# Designing a minibinder against a Cupin 2 conserved barrel domain-containing protein

Target, from a Gammaproteobacteria bacterium: MGVTVEKVGFSSREEAILIAKSEGHFNRDGAMKSGDLEDIHWHKTGLHIYVLSGTFETLDVESARTLVAGRGDLIKIPRRTLHAACCPDPSTYLVGFESEDAARNFRPELPEDLYKNA

Starting binder: MRVFVLYDGRESEAELVEETEDRVRFRAPANGIEIELSRVIYDILERLVEKTGATSVVFDVRPNGRVRIYLRDADGESDMRVGYRAKVRRLR

Predicted complex (target, then binder):
């Protein structure tokens, strides 16, 4: 299972917040600048990204596919999934975490650490 | 896969000079630098090249030491970019 993009069709930050809350998620705002490029990384918990503006491209390393999301799209990134995001245009979004604790401990993990315990 | 280094406006093919369980090193003598990757990242790049049909990887070394990685096909087109903080060492 890897990164997915769902065309949900929400039209505002407030609508995205309601969707995240209906799933019991803790939410937080986010943004990326034009041309921002993430290092390949993973997280200990999964996250949902509700794109509010701009374009959000996420490389799913395992499948070697880049998934493109725009306003109204929901990106789901499972835990322990190697990925890297790129924003060709400035983007804003809402992040849904499975709990407030997950949000508090949220950080990029190194690819090397994913394989150390194999 | 073929590995190239783009540094200070110059692109040249790099050569593999060390491969161990933990790391892989490439030397780009025309650029005067050496790049070291963890074995994990090198293996990821090999899989990405295989799955996308790319033929080469370009390490674009930025002035701040950040490396951008492009996968490039036989026509020289690049469809994938990721970031990576590699160890870069000058040879002189």
């Amino acid at each position: 299972m890897g990164v997915t993009v769902e065309k949900v069709g929400f039209s505002s930050r407030e609508e995205a917040i309601l969707i995240a809350k209906s799933e019991g998620h803790f939410n937080r705002d986010g943004a990326m600048k034009s041309g921002d490029l993430e290092d390949i990384h993973w997280h200990k918990t999964g996250l949902h990204i509700y794109v509010l503006s701009g374009t959000f491209e996420t490389l799913d390393v395992e499948s070697a596919r880049t998934l493109v999301a725009g306003r109204g799209d929901l990106i789901k990134i499972p835990r322990r999934t190697l990925h890297a995001a790129c924003c060709p245009d400035p983007s804003t979004y809402l992040v849904g975490f499975e709990s407030e604790d997950a949000a508090r401990n949220f950080r990029p993990e190194l690819p090397e650490d994913l394989y150390k315990n194999a | 896969m073929r590995v190239f280094v783009l540094y200070d406006g110059r692109e040249s093919e790099a050569e593999l000079v060390e491969e161990t369980e933990d790391r892989v090193r490439f030397r780009a003598p025309a650029n005067g630098i050496e790049i070291e990757l963890s074995r994990v990242i090198y293996d990821i790049l090999e899989r990405l090249v295989e799955k996308t049909g790319a033929t080469s990887v370009v390490f674009d070394v930025r002035p701040n030491g950040r490396v951008r990685i492009y996968l490039r096909d036989a026509d020289g087109e690049s469809d994938m970019r990721v970031g990576y903080r590699a160890k870069v060492r000058r040879l002189r």

All structures and outcomes here are computed predictions, and none has been tested by experiment.

## Trial 1: V82E

In the starting design, which is the first running best, binder V82 lies on strand 8 against the target's I40. Replacing it with glutamate is predicted to loosen binding.

E82 still touches I40, but binder R66 loses its salt bridge to target D39 and its hydrogen bond to the L37 backbone. Binder G83 also loses its backbone hydrogen bond to target E38. A carboxylate is probably a poor fit beside a hydrophobic side chain and two acidic ones.

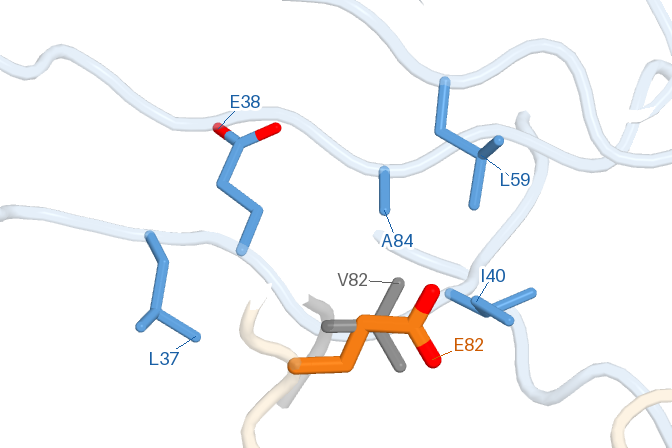
V82E is shown with the old side chain in gray, the new one in orange, and target L37, E38, I40, L59 and A84 in blue. Each close-up shows one of several predicted models, with close polar atoms joined by dashes; some don't hold up in repeat predictions, and the text doesn't count them.

## Trial 2: L48Y

Binder L48, on helix 1, rests against target V61 and A64. A tyrosine here should make binding much weaker.

Y48 keeps only the A64 contact, and binder K51 shifts from target A64 to a hydrogen bond with the S63 backbone. The rigid ring seems too bulky for the space leucine fills.

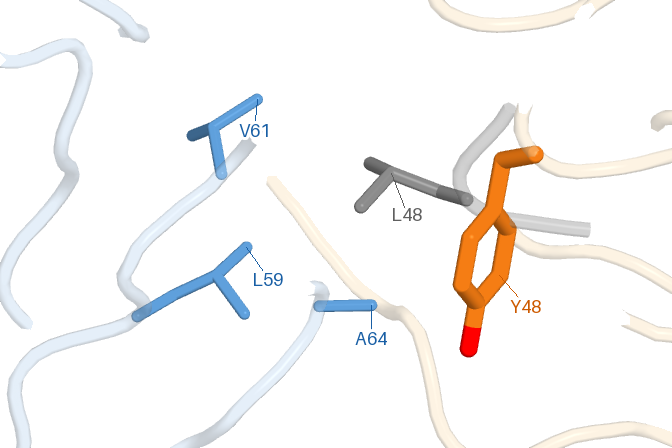
L48Y is shown with target L59, V61 and A64.

## Trial 3: G83N

Binder G83, on strand 8, makes a backbone-to-backbone hydrogen bond with target E38. If it becomes asparagine, binding is likely to be poorer.

N83 touches target L37 and D39 and hydrogen-bonds to the L37 backbone, while its own backbone pairs with I40 instead of E38. Binder Y84 trades a backbone bond with target D39 for a bond to E112. The added contacts may not repay the loss of the original backbone pairing.

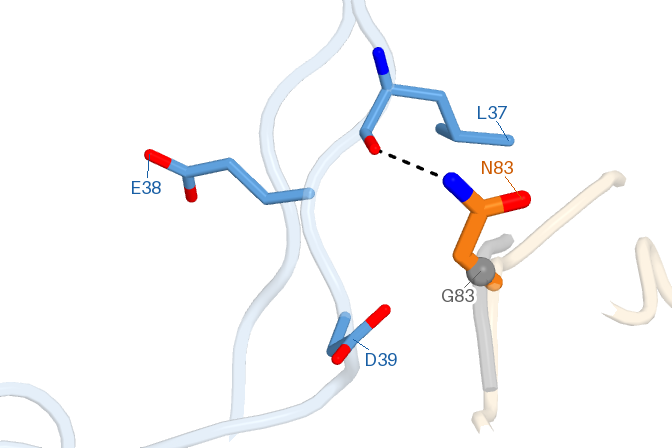
G83N is shown with target L37, E38 and D39.

## Trial 4: G83A

The same glycine, with its backbone bond to target E38, now gains a methyl group. The model estimates that binding is essentially unchanged, so the glycine stays.

A83 touches target L37 and D39 and preserves the E38 bond, although binder Y84 again loses its bond to D39. The comparison with asparagine suggests that a side chain is tolerated here if it is small enough to leave the E38 pairing intact.

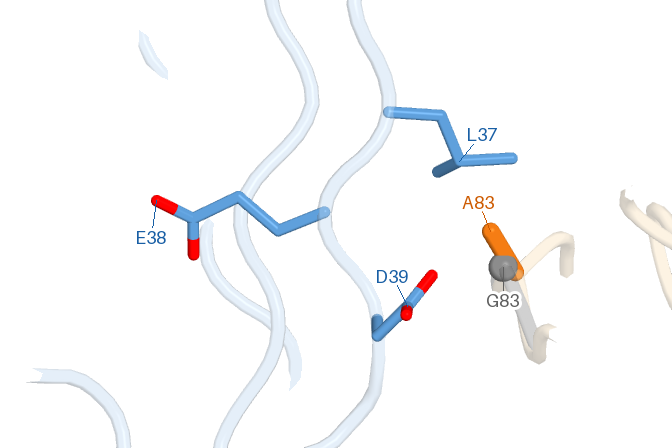
G83A is shown with target L37, E38 and D39.

## Trial 5: I41N

Binder I41, on helix 1, leans against target P111. The I41N variant is probably indistinguishable from the running best in predicted binding.

N41 gives up the proline and hydrogen-bonds to target E112, while binder I44 picks up P111 and target L82. The neighboring isoleucine may compensate for the lost packing. The mutation is not kept.

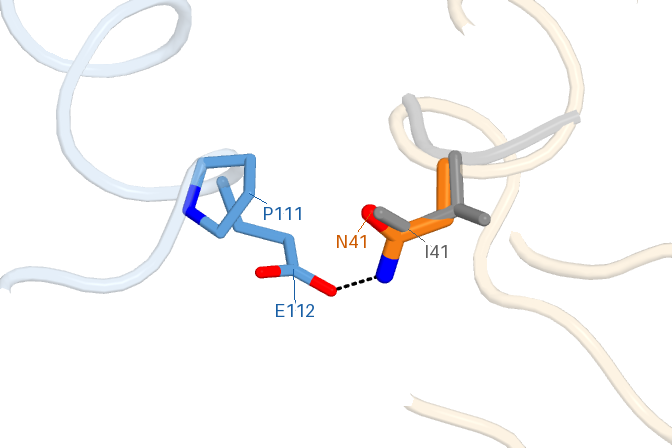
I41N is shown with target P111 and E112.

## Trial 6: R47H

Binder R47, also on helix 1, only grazes target E62. Putting histidine in its place should tighten binding, and R47H joins the running best.

H47 lies against target V61 and E62 and hydrogen-bonds to the backbone of both. Arginine might look like the natural partner for a glutamate, but it is long and flexible and makes little contact here. The compact imidazole ring appears better placed to combine packing with hydrogen bonding.

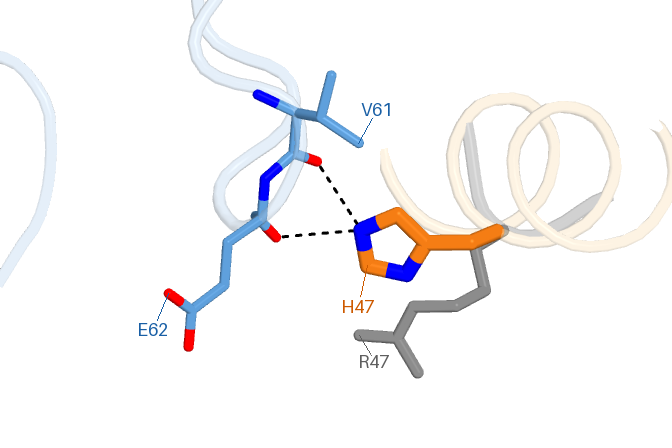
R47H is shown with target V61 and E62.

## Trial 7: L48M

With H47 beside it, binder L48 touches target L59, V61 and A64. If methionine is substituted, binding is likely to be comparable.

M48 reaches the same three residues. It is hydrophobic, flexible and close to leucine in volume, so it presumably fills the space equally well. Leucine is retained.

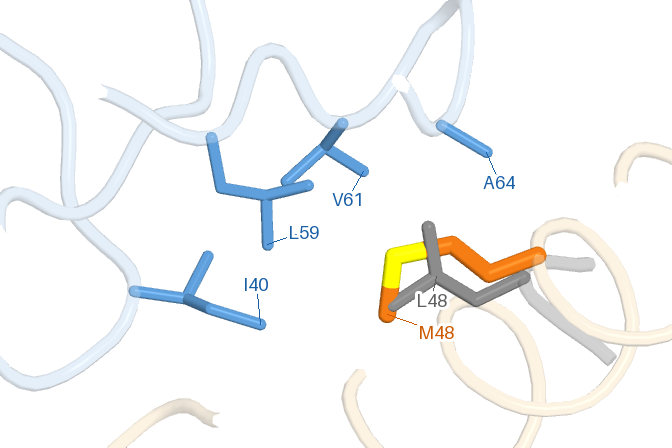
L48M is shown with target I40, L59, V61 and A64.

## Trial 8: S38M

Binder S38, on strand 5, sits against target E112 and hydrogen-bonds to it. The model estimates that methionine here diminishes binding.

M38 remains in contact with E112, but the hydrogen bond is gone and no other contact changes. The likely cost is that the target's carboxylate loses a hydroxyl partner and receives a nonpolar neighbor.

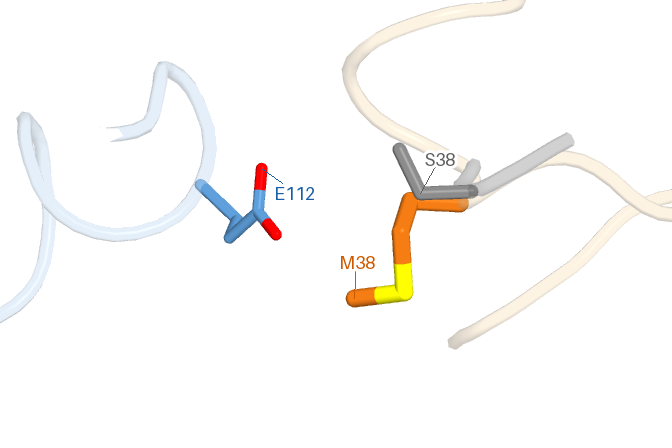
S38M is shown with target E112.

## Trial 9: L48G

This mutation removes the binder side chain that spans target L59, V61 and A64. The result is predicted to bind more loosely than the running best.

G48 scarcely reaches A64, and binder H47 loses both its packing and its hydrogen bond with target V61. Glycine probably leaves the hydrophobic patch underfilled, and its flexibility may also destabilize helix 1.

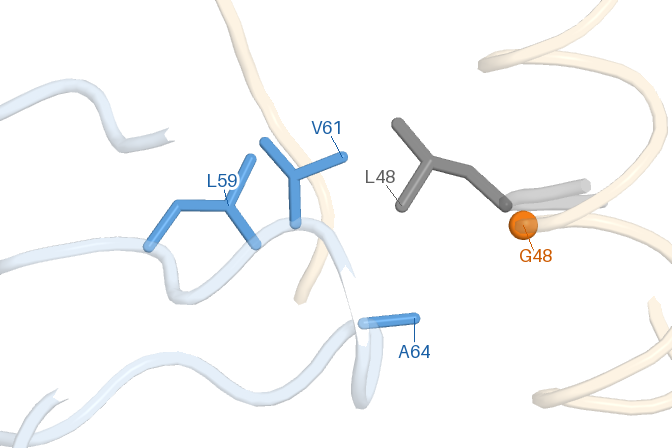
L48G is shown with target L59, V61 and A64.

## Trial 10: R68E

Binder R68, on strand 7, lies against target L37. Reversing its charge with glutamate should make no appreciable difference to binding.

E68 touches L37 just as arginine does. The contact probably depends on the methylene groups that both side chains carry, with little contribution from the charged tip. Arginine stays.

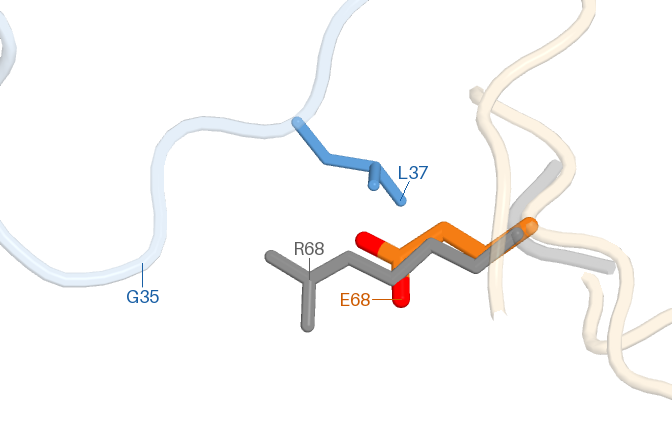
R68E is shown with target G35 and L37.

## Trial 11: V82Y

Binder V82 still touches only target I40. With tyrosine in this position, binding is likely to be about the same.

Y82 keeps I40 and extends to target L59, so there is room for a ring. The extra packing may be offset by the cost of placing a hydroxyl in hydrophobic surroundings. The running best is unchanged.

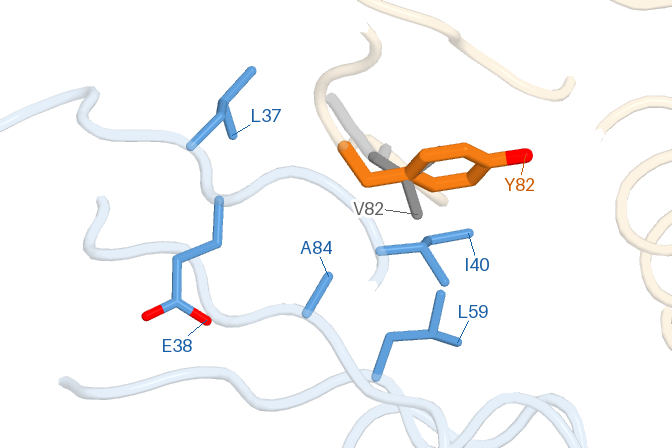
V82Y is shown with target L37, E38, I40, L59 and A84.

## Trial 12: L48W

Tryptophan replaces binder L48 in its seat against target L59, V61 and A64. The model estimates a large loss of binding.

W48 touches target I40, L59 and V61 and hydrogen-bonds to the V61 backbone, but leaves A64. Binder H47 loses its hold on V61, and binder S38 loses its bond to target E112. As with tyrosine, the ring appears too large, gaining contacts of its own while disturbing others across the interface.

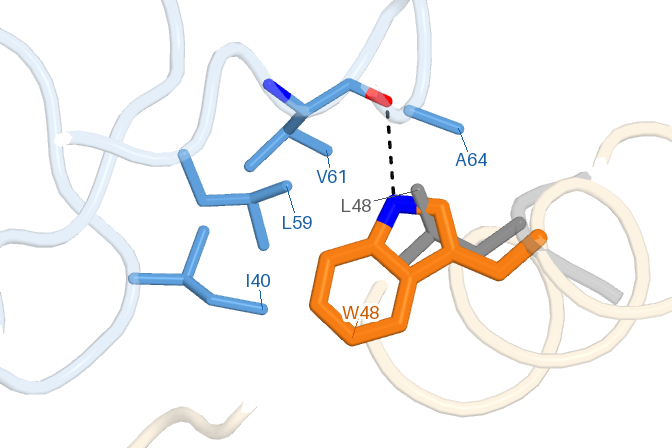
L48W is shown with target I40, L59, V61 and A64.

## Trial 13: R68K

Binder R68, beside target L37, is exchanged for lysine, which keeps the positive charge. Predicted binding is hard to distinguish from that of the running best, so arginine remains.

K68 preserves the L37 contact. Arginine, glutamate and lysine all fare alike, which supports the inference that charge matters little here.

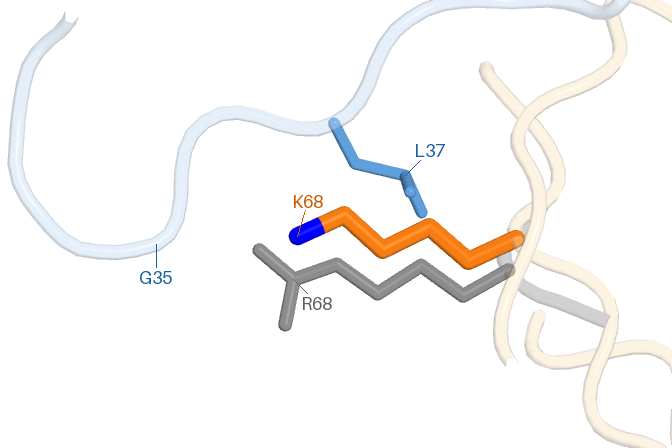
R68K is shown with target G35 and L37.

## Trial 14: V82F

Phenylalanine now takes the place of binder V82 against target I40. This should make binding tighter, and V82F is carried forward with R47H.

F82 bridges target I40 and L59. Tyrosine reaches the same two residues without a predicted gain, so contacts alone do not explain the difference. The two side chains differ only by a hydroxyl, which suggests that the site prefers a ring without a polar tip.

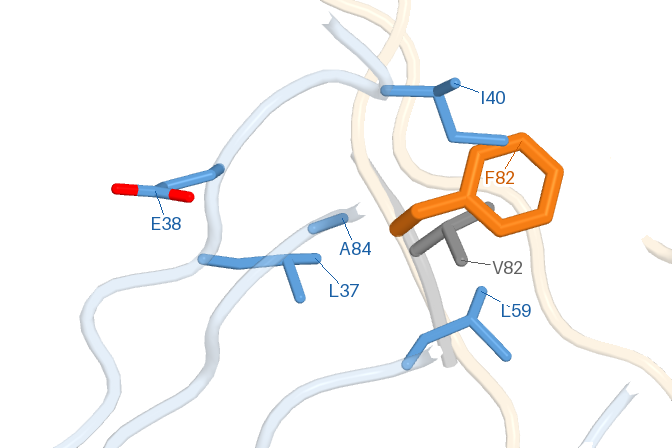
V82F is shown with target L37, E38, I40, L59 and A84.

## Trial 15: M80I

Binder M80, on strand 8, touches target L59 and A64. If it becomes isoleucine, binding is likely to be better, and M80I enters the running best.

I80 keeps L59 and exchanges A64 for target R65. Next to it, binder D79 now touches target T66 and hydrogen-bonds to it through the backbone, while binder I44 reaches target L82. Beta-branched residues favor an extended backbone, so isoleucine may steady this end of the strand against the target.

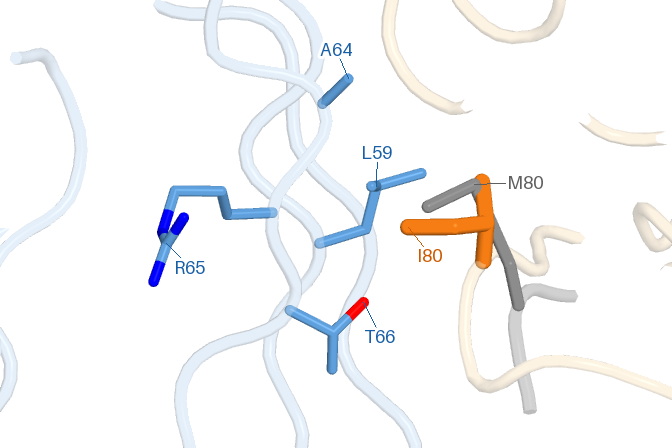
M80I is shown with target L59, A64, R65 and T66.

## Trial 16: L48Q

In the updated running best, binder L48 contacts target V61 and A64. The model estimates that glutamine leaves binding about where it is, and the mutation is not kept.

Q48 touches A64 and hydrogen-bonds to the V61 backbone, while binder H47 loses its contacts with V61. Binder R81 gains contacts with target L59 and the A64 backbone. Glutamine is near leucine in size and seems to take over a bond from the histidine, so fit may matter more here than strict hydrophobicity.

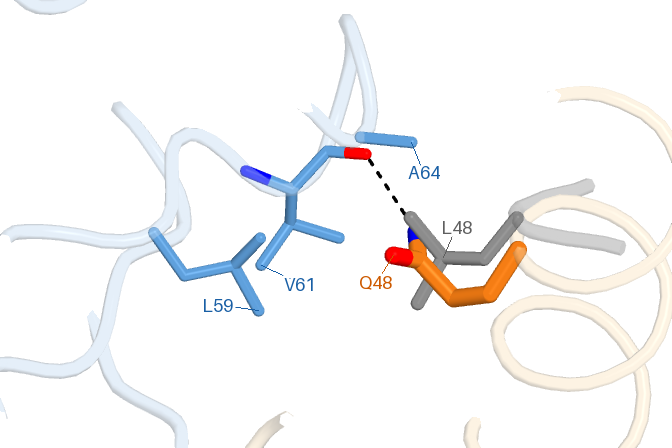
L48Q is shown with target L59, V61 and A64.

## Trial 17: F82W

Binder F82, lying across target I40 and L59, is enlarged to tryptophan. Predicted binding is probably no different from that of the running best, which keeps phenylalanine.

W82 touches only I40, and binder L48 picks up L59. Two hydrogen bonds disappear, from binder G83 to the target I40 backbone and from binder Y84 to target E112. The contacts do not fully explain why these losses cost so little, though the large, mostly nonpolar ring may compensate.

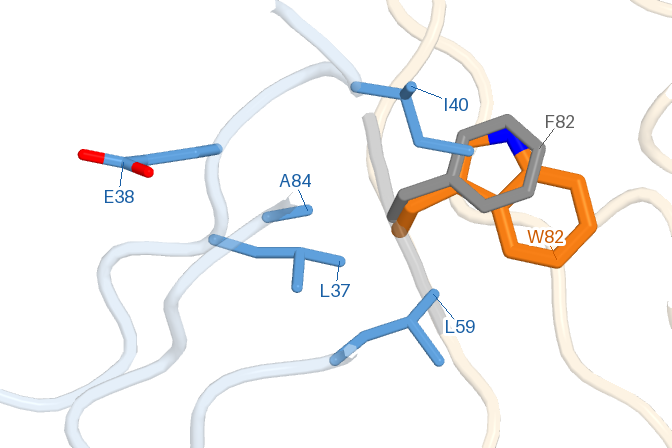
F82W is shown with target L37, E38, I40, L59 and A84.

## Trial 18: Y84M

Binder Y84, on strand 8, hydrogen-bonds to target E112 in the running best. Methionine here should weaken binding.

M84 turns to target I40 and makes no bond to E112. Binder I41 loses target P111, I44 moves from I40 to P111, and D79 loses its backbone bond to target T66. Because F82W drops the same E112 bond without a clear penalty, the wider rearrangement probably shares the blame.

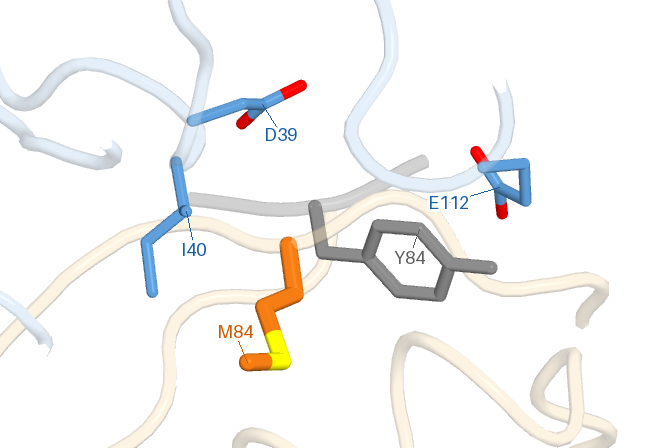
Y84M is shown with target D39, I40 and E112.

## Trial 19: L48M

Methionine is tried again at binder L48, which touches target V61 and A64, now with F82 and I80 present. Binding is once more likely to be comparable.

M48 keeps both contacts and adds target L59 without a predicted benefit. The two similarly sized side chains appear interchangeable in either background, and leucine stays.

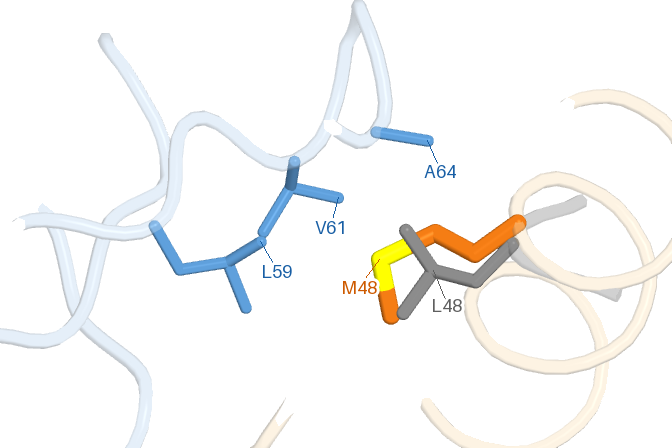
L48M is shown with target L59, V61 and A64.

## The best design

The overall best carries R47H, M80I and V82F. It is predicted to bind far better than the starting design, and its interface is modelled with confidence.

Final binder: MRVFVLYDGRESEAELVEETEDRVRFRAPANGIEIELSRVIYDILEHLVEKTGATSVVFDVRPNGRVRIYLRDADGESDIRFGYRAKVRRLR

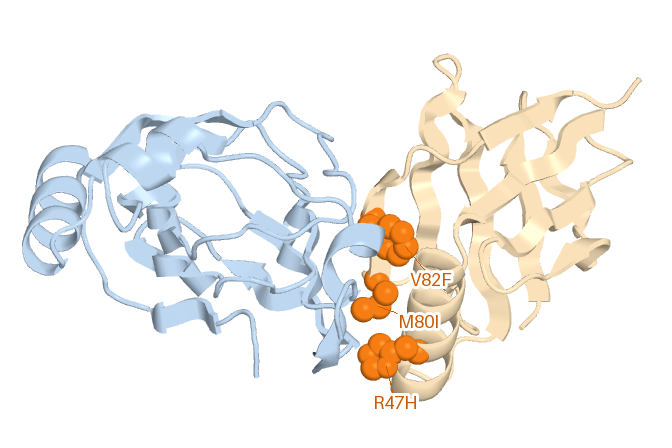
The final complex is shown with the target in pale blue, the binder in pale orange and the mutated side chains as orange spheres.

## What this target wants from a binder

The predictions favor covering the target's hydrophobic I40, L59 and V61 with binder helix 1 and strand 8. On the strand, they favor isoleucine at binder position 80 and phenylalanine at 82, where tryptophan is comparable. On the helix, they favor histidine at 47, which bonds to the backbone of target V61 and E62. Position 48 suits a medium-sized side chain: leucine, methionine or glutamine.

Around this core, the modelled interface relies on polar contacts. Glycine or alanine at binder position 83 preserves backbone pairing with target E38, and binder S38 and Y84 offer hydroxyls to target E112. Binder R66 and R81 form salt bridges with target D39 and E57, though neither is tested by mutation. Binder positions 41 and 68 tolerate the polar substitutions tried.

Above all, the predictions argue against large aromatic rings at binder position 48. They also disfavor glycine at 48, glutamate at 82, asparagine at 83, and methionine in place of S38 or Y84.